Mutating a nanobody against a DUF1653 domain-containing protein

The target was a DUF1653 domain-containing protein, with this sequence: MQPAAGIYRHYKGQRYRVLGTAHHSETMEPLVVYQALYGEHGLWVRPAAMFCETVELEGEPIPRFALEQADSDDTPDNPSTGTSS

The starting nanobody, numbered sequentially rather than by an antibody scheme, was: QVQLQESGGGLVQAGGSLTLSCAVSGLTLSNYVMGWFRQAPGKEREFVAAINWRDGSTYYTDSVKGRFTISRDNAKNTVFLQMNSLKPEDTAVYYCAADLDGSLHNANEVTGYDYWGQGTQVTVSS

A model of the two together, with the target as the first chain:
Amino acid sequence: MQPAAGIYRHYKGQRYRVLGTAHHSETMEPLVVYQALYGEHGLWVRPAAMFCETVELEGEPIPRFALEQADSDDTPDNPSTGTSS
Amino acid sequence: QVQLQESGGGLVQAGGSLTLSCAVSGLTLSNYVMGWFRQAPGKEREFVAAINWRDGSTYYTDSVKGRFTISRDNAKNTVFLQMNSLKPEDTAVYYCAADLDGSLHNANEVTGYDYWGQGTQVTVSS
């Protein structure tokens, strides 16, 4: 229901960091809070249902946002090879 | 597969009106943003109007506000652009586009759209 915090790839190829899920204070709708990892690194929100949906691209269902790396406080102290897109 | 088919273009006198249509096949338009863009000779393709299919909210570029209206027919998966009070500056090829992401904050950017029609010519004579 709520997507894990971490790094996601949008089906158009851009990467985002999901920071968490908030609730709209008037409607109680769950809203995913995420940050672009390109451009000005803007902050965005989106209904959690839409964030987690698949889209049909050329007849194939694909996730709108695909989890690439979940956030973990247990991650070893290794520099990871990040890829900017 | 997904196809966007524009129609309704043509030659019209300044001050006249046209209605453009964009029929969408291969998609059920429920969460998508649909947009109209135009490209005049020698210029870059520019945003005209967009509609969020989910809630019907709309956004327009300033030069068409009050003259153009974007609308939809959910039953026919069709988007319309009603163009009134046409000016010679409105002469362009008009393109329909679909954004499967479904949010308006990218609606004014060409790169925010996944599918494009082939365009329909609108020519406004003085």
């Amino acid at each position: 229901m709520q997507p894990a915090a971490g790094i996601y790839r949008h089906y158009k190829g851009q990467r985002y960091r999901v920071l968490g899920t908030a609730h709209h204070s008037e409607t109680m709708e769950p809203l995913v809070v995420y940050q672009a990892l390109y451009g000005e690194h803007g902050l965005w929100v989106r209904p959690a249902a839409m964030f987690c949906e698949t889209v049909e691209l050329e007849g194939e269902p694909i996730p709108r946002f695909a989890l690439e790396q979940a956030d973990s406080d247990d991650t070893p102290d290794n520099p990871s090879t990040g890829t900017s897109s | 597969q997904v196809q966007l088919q524009e129609s309704g273009g043509g030659l019209v006198q300044a001050g006249g009106s046209l209605t453009l249509s964009c029929a969408v096949s291969g998609l059920t338009l429920s969460n998508y943003v649909m947009g109209w863009f135009r490209q005049a000779p020698g210029k870059e393709r520019e945003f005209v109007a967009a509609i969020n299919w989910r809630d019907g909210s709309t956004y327009y570029t300033d030069s068409v506000k009050g003259r153009f209206t974007i609308s939809r027919d959910n039953a026919k998966n069709t988007v319309f652009l009603q163009m009134n009070s046409l000016k010679p500056e409105d002469t362009a090829v008009y393109y329909c586009a679909a954004d499967l992401d479904g949010s308006l904050h990218n609606a004014n950017e060409v790169t925010g759209y996944d599918y494009w029609g082939q365009g329909t010519q609108v020519t406004v004579s003085s």

Every structure and outcome here came from computer prediction, and none was measured at the bench.

The first candidate, Leu100Lys + Asp101Tyr in the nanobody's CDR3, was predicted to destabilize the complex. It put a positive charge in place of a hydrophobic side chain and an aromatic ring in place of an acid. Neither it nor the starting design could be placed reliably on the target, so no contacts could explain the loss, and the start remained the baseline.

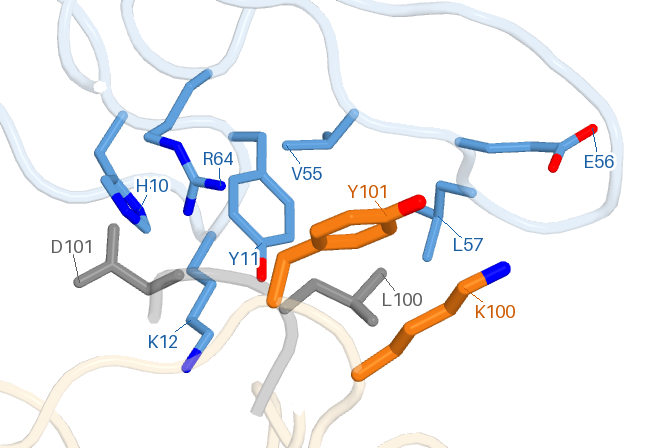
Leu100Lys + Asp101Tyr near target His10, Tyr11, Lys12, Leu57 and Arg64, with old side chains in gray, new ones in orange and target residues in blue. Dashes in these pictures mark polar contacts in a single prediction; the discussion ignores those that don't recur across predictions.

With Asn52Gln + His105Gly, predicted binding was essentially unchanged. The pair lengthened an amide in CDR2 and removed an imidazole from CDR3. The docking stayed uncertain, so this said little about either position, and the pair was set aside.

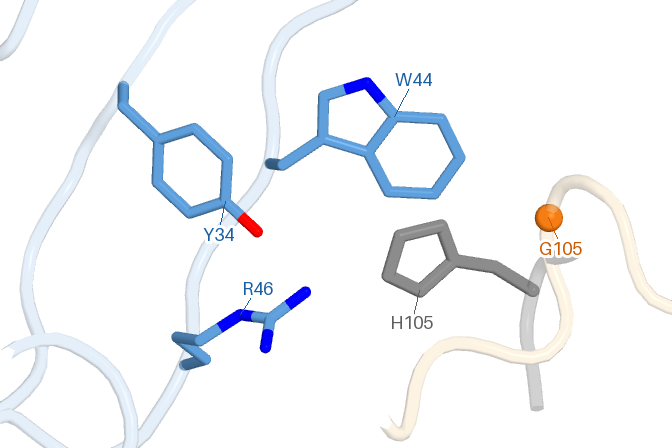
His105Gly, with target Tyr34, Trp44 and Arg46.

Asp99Leu + Asp114Leu gave a predicted loss. Two CDR3 carboxylates became hydrophobic side chains, unable to form salt bridges or hydrogen bonds. Without a trustworthy binding mode before or after, I could not say which mattered, and neither was kept.

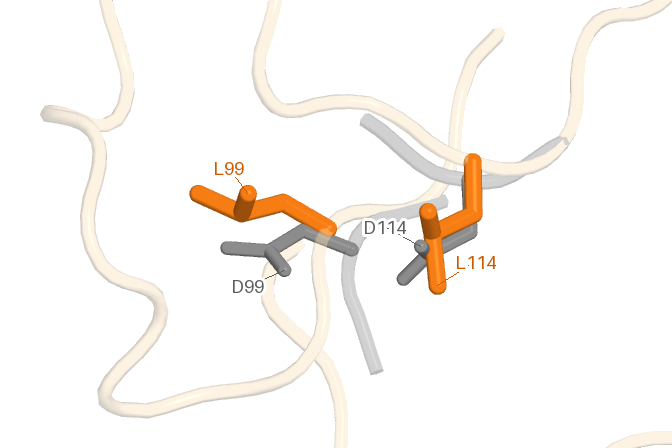
Asp99Leu + Asp114Leu, with the old binder laid onto the new pose and no target residue close enough to draw.

Asn52Gln + Gly112Ala was predicted to stabilize the complex, and it became the baseline. The nanobody now settled into a credible position, with its Gln52 grazing Met50 on a target helix and the backbone of its Ala112, in CDR3, hydrogen bonding to target Lys12. Alanine restricts a backbone more than glycine does and may have steadied the loop. Gln52 had already appeared without benefit, but alongside a different mutation, so neither change could take sole credit.

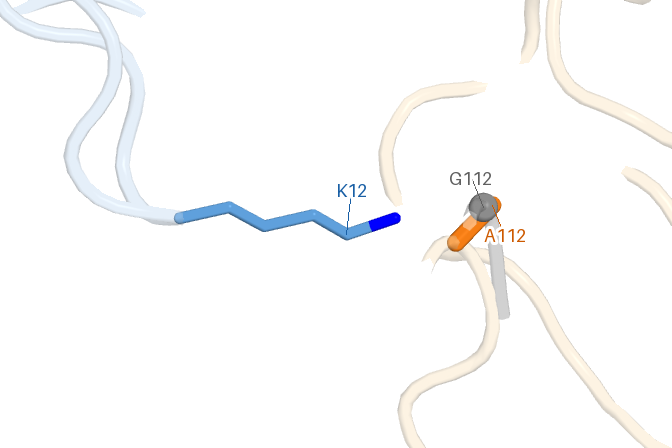
Gly112Ala, with target Lys12.

Ser57Asn, in CDR2, was predicted to be harmless but brought no gain. Neither serine nor asparagine made a lasting contact with the target, as would suit a position outside the interface. Nearby, the nanobody's Arg54 came to rest against target Pro47, to no evident advantage, and the baseline kept its serine.

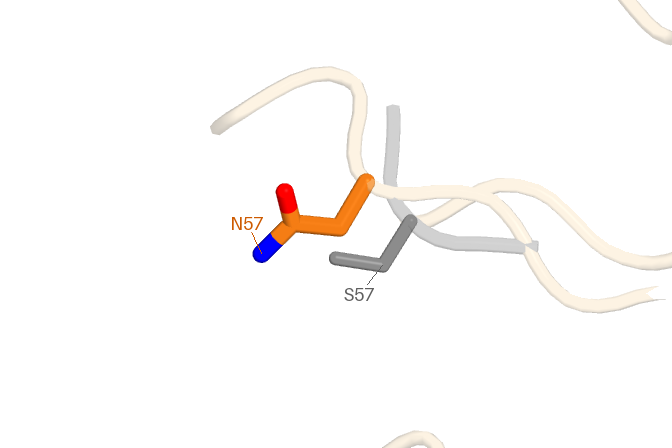
Ser57Asn, with no target residue near enough to be shown.

Predicted binding was reduced by Asp99Ser + His105Asn. The nanobody's Asp99 had formed a salt bridge with target Lys12, whereas serine only brushed target Tyr11, and the backbone hydrogen bond from binder Ala112 to Lys12 disappeared too. At position 105, asparagine lay against target Trp44 as histidine had. A weaker hold on the lysine seemed the likelier cause, although the mutations were not separated. Both were dropped.

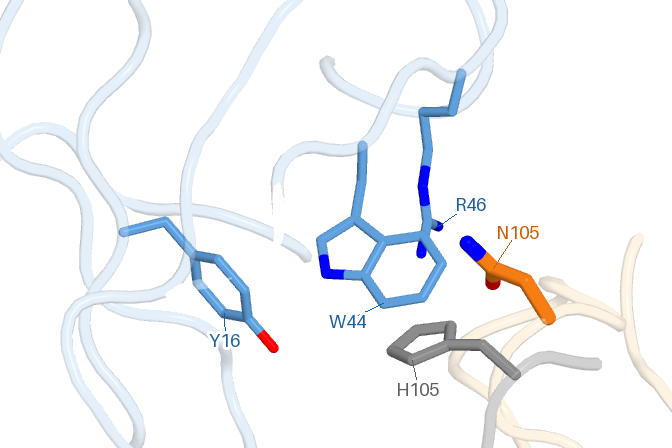
His105Asn, with target Tyr16, Trp44 and Arg46.

Asp55Ser was predicted to boost binding and was carried forward. It replaced a negative charge in CDR2 with a small neutral hydroxyl. As a single mutation it could be credited with the gain, but neither residue touched the target consistently, so the contacts offered no explanation.

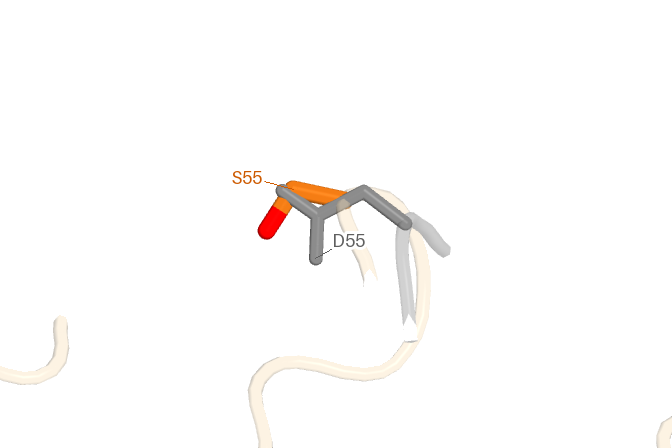
Asp55Ser, with no target residue within drawing range.

Asn106Val, in CDR3, was predicted to be harmful. The asparagine had hydrogen bonded to Tyr38 in a target loop. Valine has no polar group on its side chain and found no stable contact in exchange. The missing hydrogen bond was the simplest explanation, and Asn106 stayed.

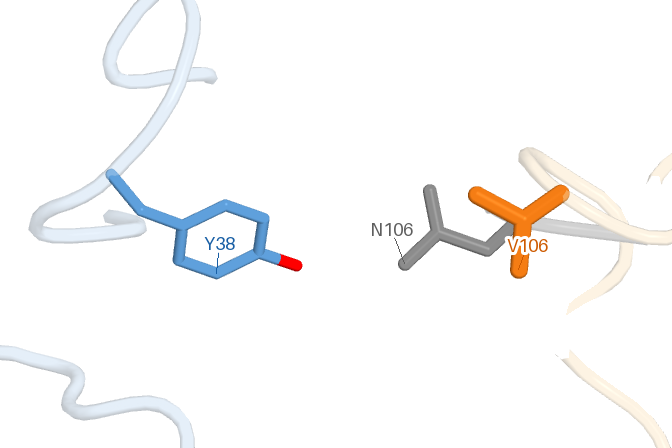
Asn106Val, with target Tyr38.

Ser103Gly left predicted binding about where it was. This CDR3 serine had only skimmed target Tyr34, Arg46 and Met50, and glycine still skimmed the latter two. Elsewhere, binder Asn31 gained contact with target Glu53, while binder Asp114 lost contact with target Leu57. The serine hydroxyl apparently contributed little, and the baseline was left as it stood.

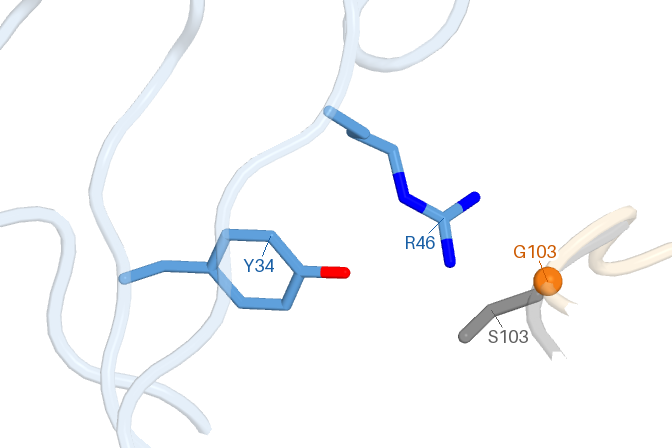
Ser103Gly, with target Tyr34 and Arg46.

Asp101Asn + Gly102Arg produced a large predicted loss and was discarded. In the baseline, the nanobody's Asp101 formed a salt bridge with target Arg46 and both pressed against and hydrogen bonded to target His10, while its backbone bonded to target Tyr11, Arg46 and Arg64. Binder Gly102 lightly touched target Met50. The candidate no longer docked convincingly. Neutralizing the acid and adding a bulky cation beside it would both be expected to suit this arginine-bearing patch poorly, and either could have been responsible.

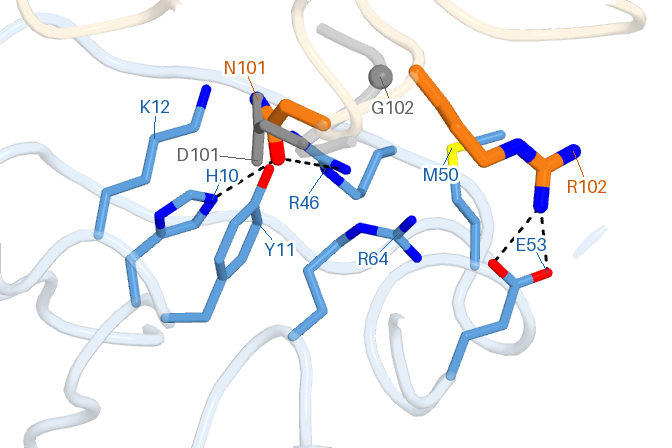
Asp101Asn + Gly102Arg, with target residues including His10, Arg46, Met50 and Arg64.

On its own, Asp101Phe was predicted to destabilize the complex severely. The binding mode became uncertain, so the baseline was retained. A phenyl ring can neither pair with the charge of target Arg46 nor replace the hydrogen bond to target His10, and its bulk may also have displaced the backbone from its partners. Here the loss could be assigned to position 101 alone.

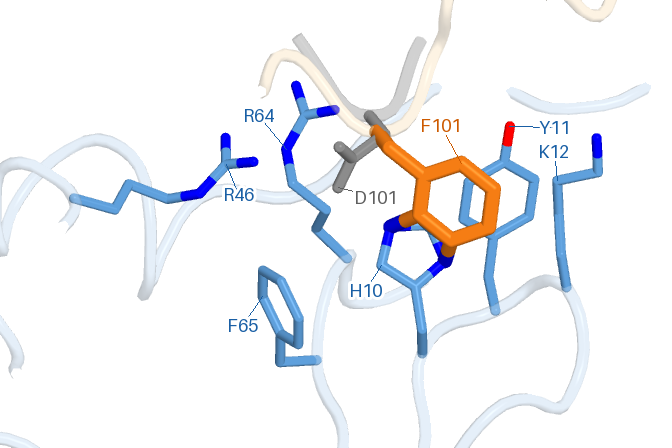
Asp101Phe, with target His10, Tyr11, Lys12, Arg46, Arg64 and Phe65.

His105Gly + Tyr115Phe, both in CDR3, gave a predicted gain and became the new baseline. Binder His105 had lain against target Trp44 and hydrogen bonded to it and to target Tyr38, whereas glycine made only glancing contact with Trp44. Phe115 kept the tyrosine's packing against target Leu57 but, lacking the hydroxyl, gave up a hydrogen bond to the backbone of target Glu58. Binder Leu100 also stopped packing against target Tyr11, and binder Asp114 lost a salt bridge to target Lys12 and contact with Leu57. These losses did not explain the improvement, and I could not apportion it between the mutations.

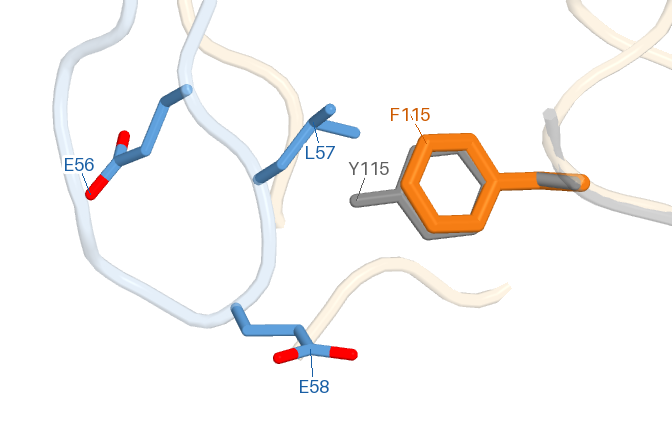
Tyr115Phe, with target Glu56, Leu57 and Glu58.

Predicted binding fell sharply with Asp101Gln + Phe115Val, which was not adopted. No dependable arrangement of the two chains remained. Glutamine is longer than aspartate and lacks the charge that paired with target Arg46, while valine offers less surface than the ring that had covered target Leu57. Given the result for Asp101Phe, the change at 101 may have been enough, so the cost of Val115 stayed unknown.

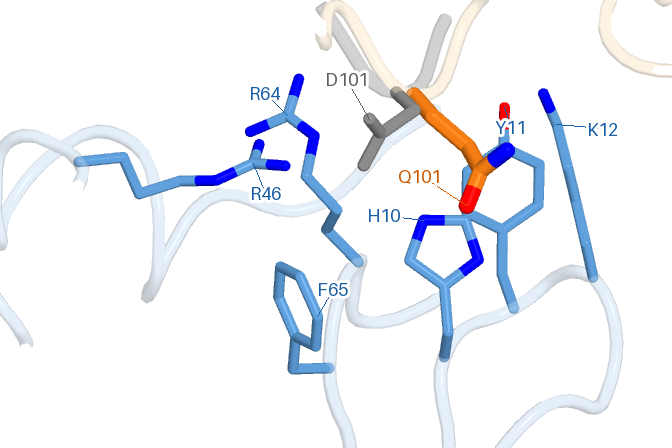
Asp101Gln, with the variant laid onto the earlier design's pose among target residues including His10, Arg46 and Arg64.

Asn31Ile + Asp101Glu was predicted to diminish binding greatly. Asn31, in CDR1, had nestled against target Met50 and Glu53 and hydrogen bonded to the glutamate, which an isoleucine side chain cannot do. Glu101 preserved the negative charge but carried it one methylene farther out. The candidate had no well-defined placement and was rejected. This suggested that length mattered at 101 as well as charge, though the CDR1 mutation clouded that reading.

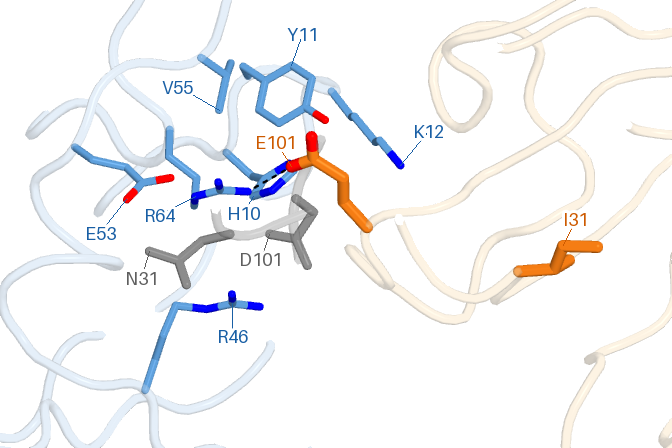
Asn31Ile + Asp101Glu, with target residues including His10, Arg46, Glu53 and Arg64.

For Thr28Tyr + Ser103Met, the result was a large predicted loss. Position 28, in CDR1, stayed clear of the target with either residue. Met103 reached target Trp44, where serine had just grazed target Arg46 and Met50, and binder Asp114 regained its salt bridge to target Lys12. The added contacts did not account for the loss. Since glycine had been tolerated at 103, that site may have room only for small residues, but Tyr28 could not be excluded. The baseline stood.

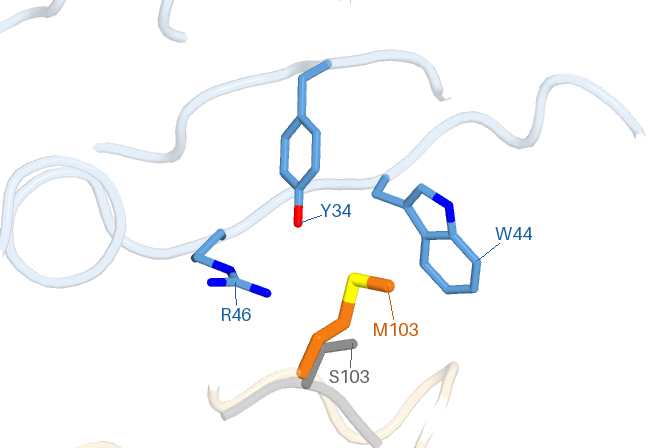
Ser103Met, with target Tyr34, Trp44 and Arg46.

Asp101His + Ala112Asn was predicted to be very harmful, and neither mutation was retained. Histidine removed the carboxylate that had engaged target His10 and Arg46, and asparagine enlarged the residue whose backbone had bonded to target Lys12. The nanobody could no longer be positioned with any assurance. That fitted a need for aspartate at 101 and left the effect of Asn112 unresolved.

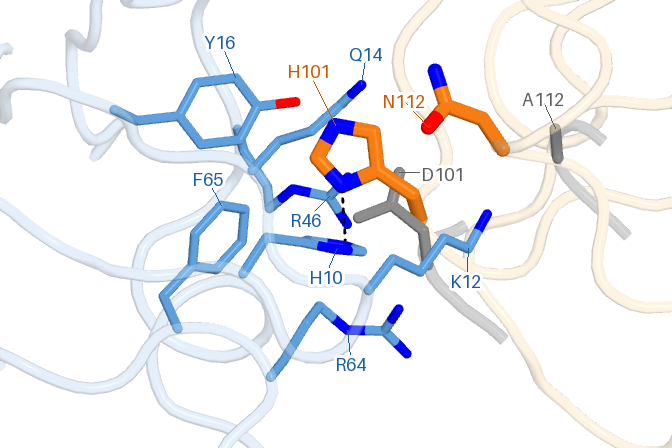
Asp101His + Ala112Asn, with target residues including His10, Lys12, Gln14 and Arg46.

Asn31Phe reduced predicted binding. The ring settled against target Ala49 and Met50, and the backbone at this position gained a hydrogen bond to target Arg64, but the asparagine's packing and hydrogen bond with target Glu53 were gone. Extra hydrophobic contact apparently did not repay the loss of that polar partner, which isoleucine could not have bonded to either. Asn31 was kept.

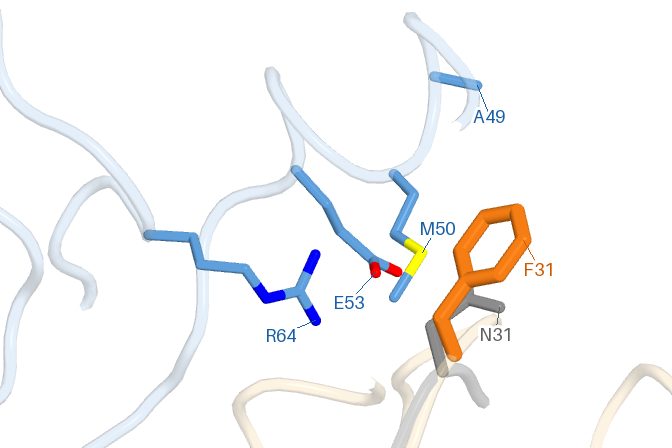
Asn31Phe, with target Ala49, Met50, Glu53 and Arg64.

Asp99Thr + Gly105Leu was predicted to destabilize the complex strongly, so the baseline did not change. Threonine could not reproduce the salt bridge to target Lys12, and leucine added a branched side chain where glycine had lightly met target Trp44. The docking became unreliable. Histidine had fitted at 105, so bulk alone was a poor explanation. The missing acid at 99 was shared with other losing candidates, although it was never tested alone.

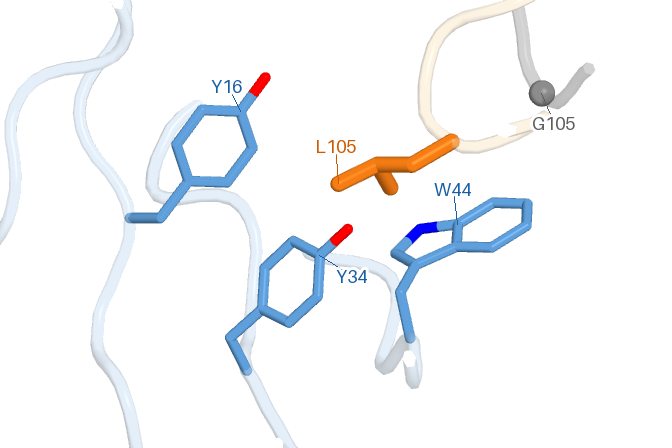
Gly105Leu, with target Tyr16, Tyr34 and Trp44.

Ser30Lys + Asp101Tyr led to a steep predicted loss and was not kept. Ser30, in CDR1, had made no persistent contact with the target, whereas Asp101 had tied the nanobody to target His10 and Arg46. No convincing binding mode survived. By analogy with phenylalanine, the uncharged ring at 101 was the probable cause, though the lysine may have contributed.

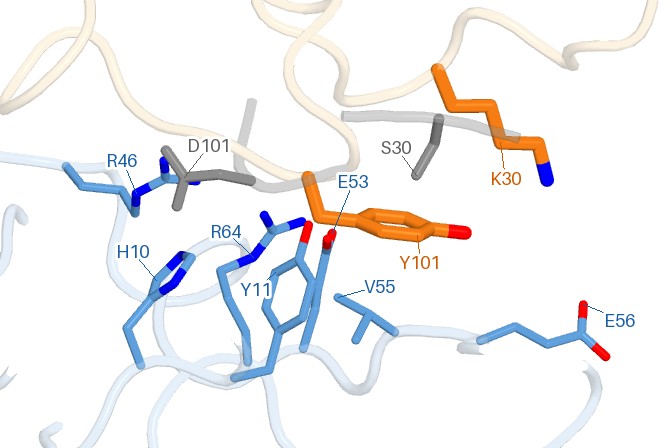
Ser30Lys + Asp101Tyr, with target residues including His10, Arg46, Glu53 and Arg64.

The best design overall carried Asn52Gln + Asp55Ser + His105Gly + Gly112Ala + Tyr115Phe. Its predicted binding was greatly improved over the start, although the modelled interface was only moderately certain.

Its sequence was: QVQLQESGGGLVQAGGSLTLSCAVSGLTLSNYVMGWFRQAPGKEREFVAAIQWRSGSTYYTDSVKGRFTISRDNAKNTVFLQMNSLKPEDTAVYYCAADLDGSLGNANEVTAYDFWGQGTQVTVSS

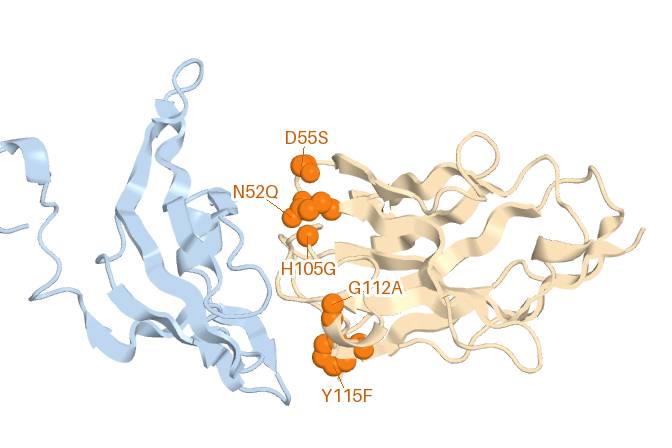
The whole final complex, with the target in pale blue, the binder in pale orange and the side chains that differ from the start as orange spheres.

Taken together, the predictions favored a binder that met this target mainly through CDR3, with short acidic side chains facing its basic residues. The clearest preference was for aspartate at binder position 101, paired with target Arg46 and His10 and positioned for backbone bonds to target Tyr11, Arg46 and Arg64. Aspartate also appeared preferable at 99, opposite target Lys12, which the backbone of binder Ala112 engaged as well. Hydrophobic side chains belonged beside the target's exposed strand, where binder Leu100 covered Val55 and Leu57 and binder Phe115 lay against Leu57. Leu100 added backbone bonds to target Tyr11 and Arg64, and binder Asp114 both leaned on and hydrogen bonded to Tyr11.

Around this core, the predictions favored asparagine at binder positions 31 and 106, where it could hydrogen bond to target Glu53 and Tyr38 respectively. They also favored serine over aspartate at 55, and were compatible with small residues at 103 and 105. They argued against replacing Asp101, even with glutamate, against removing the charge at 99, against trading either asparagine for a hydrophobic residue, and against enlarging 103. Of these cautions, only those concerning Asp101Phe, Asn31Phe and Asn106Val rested on single mutations, and the rest were inferred from pairs.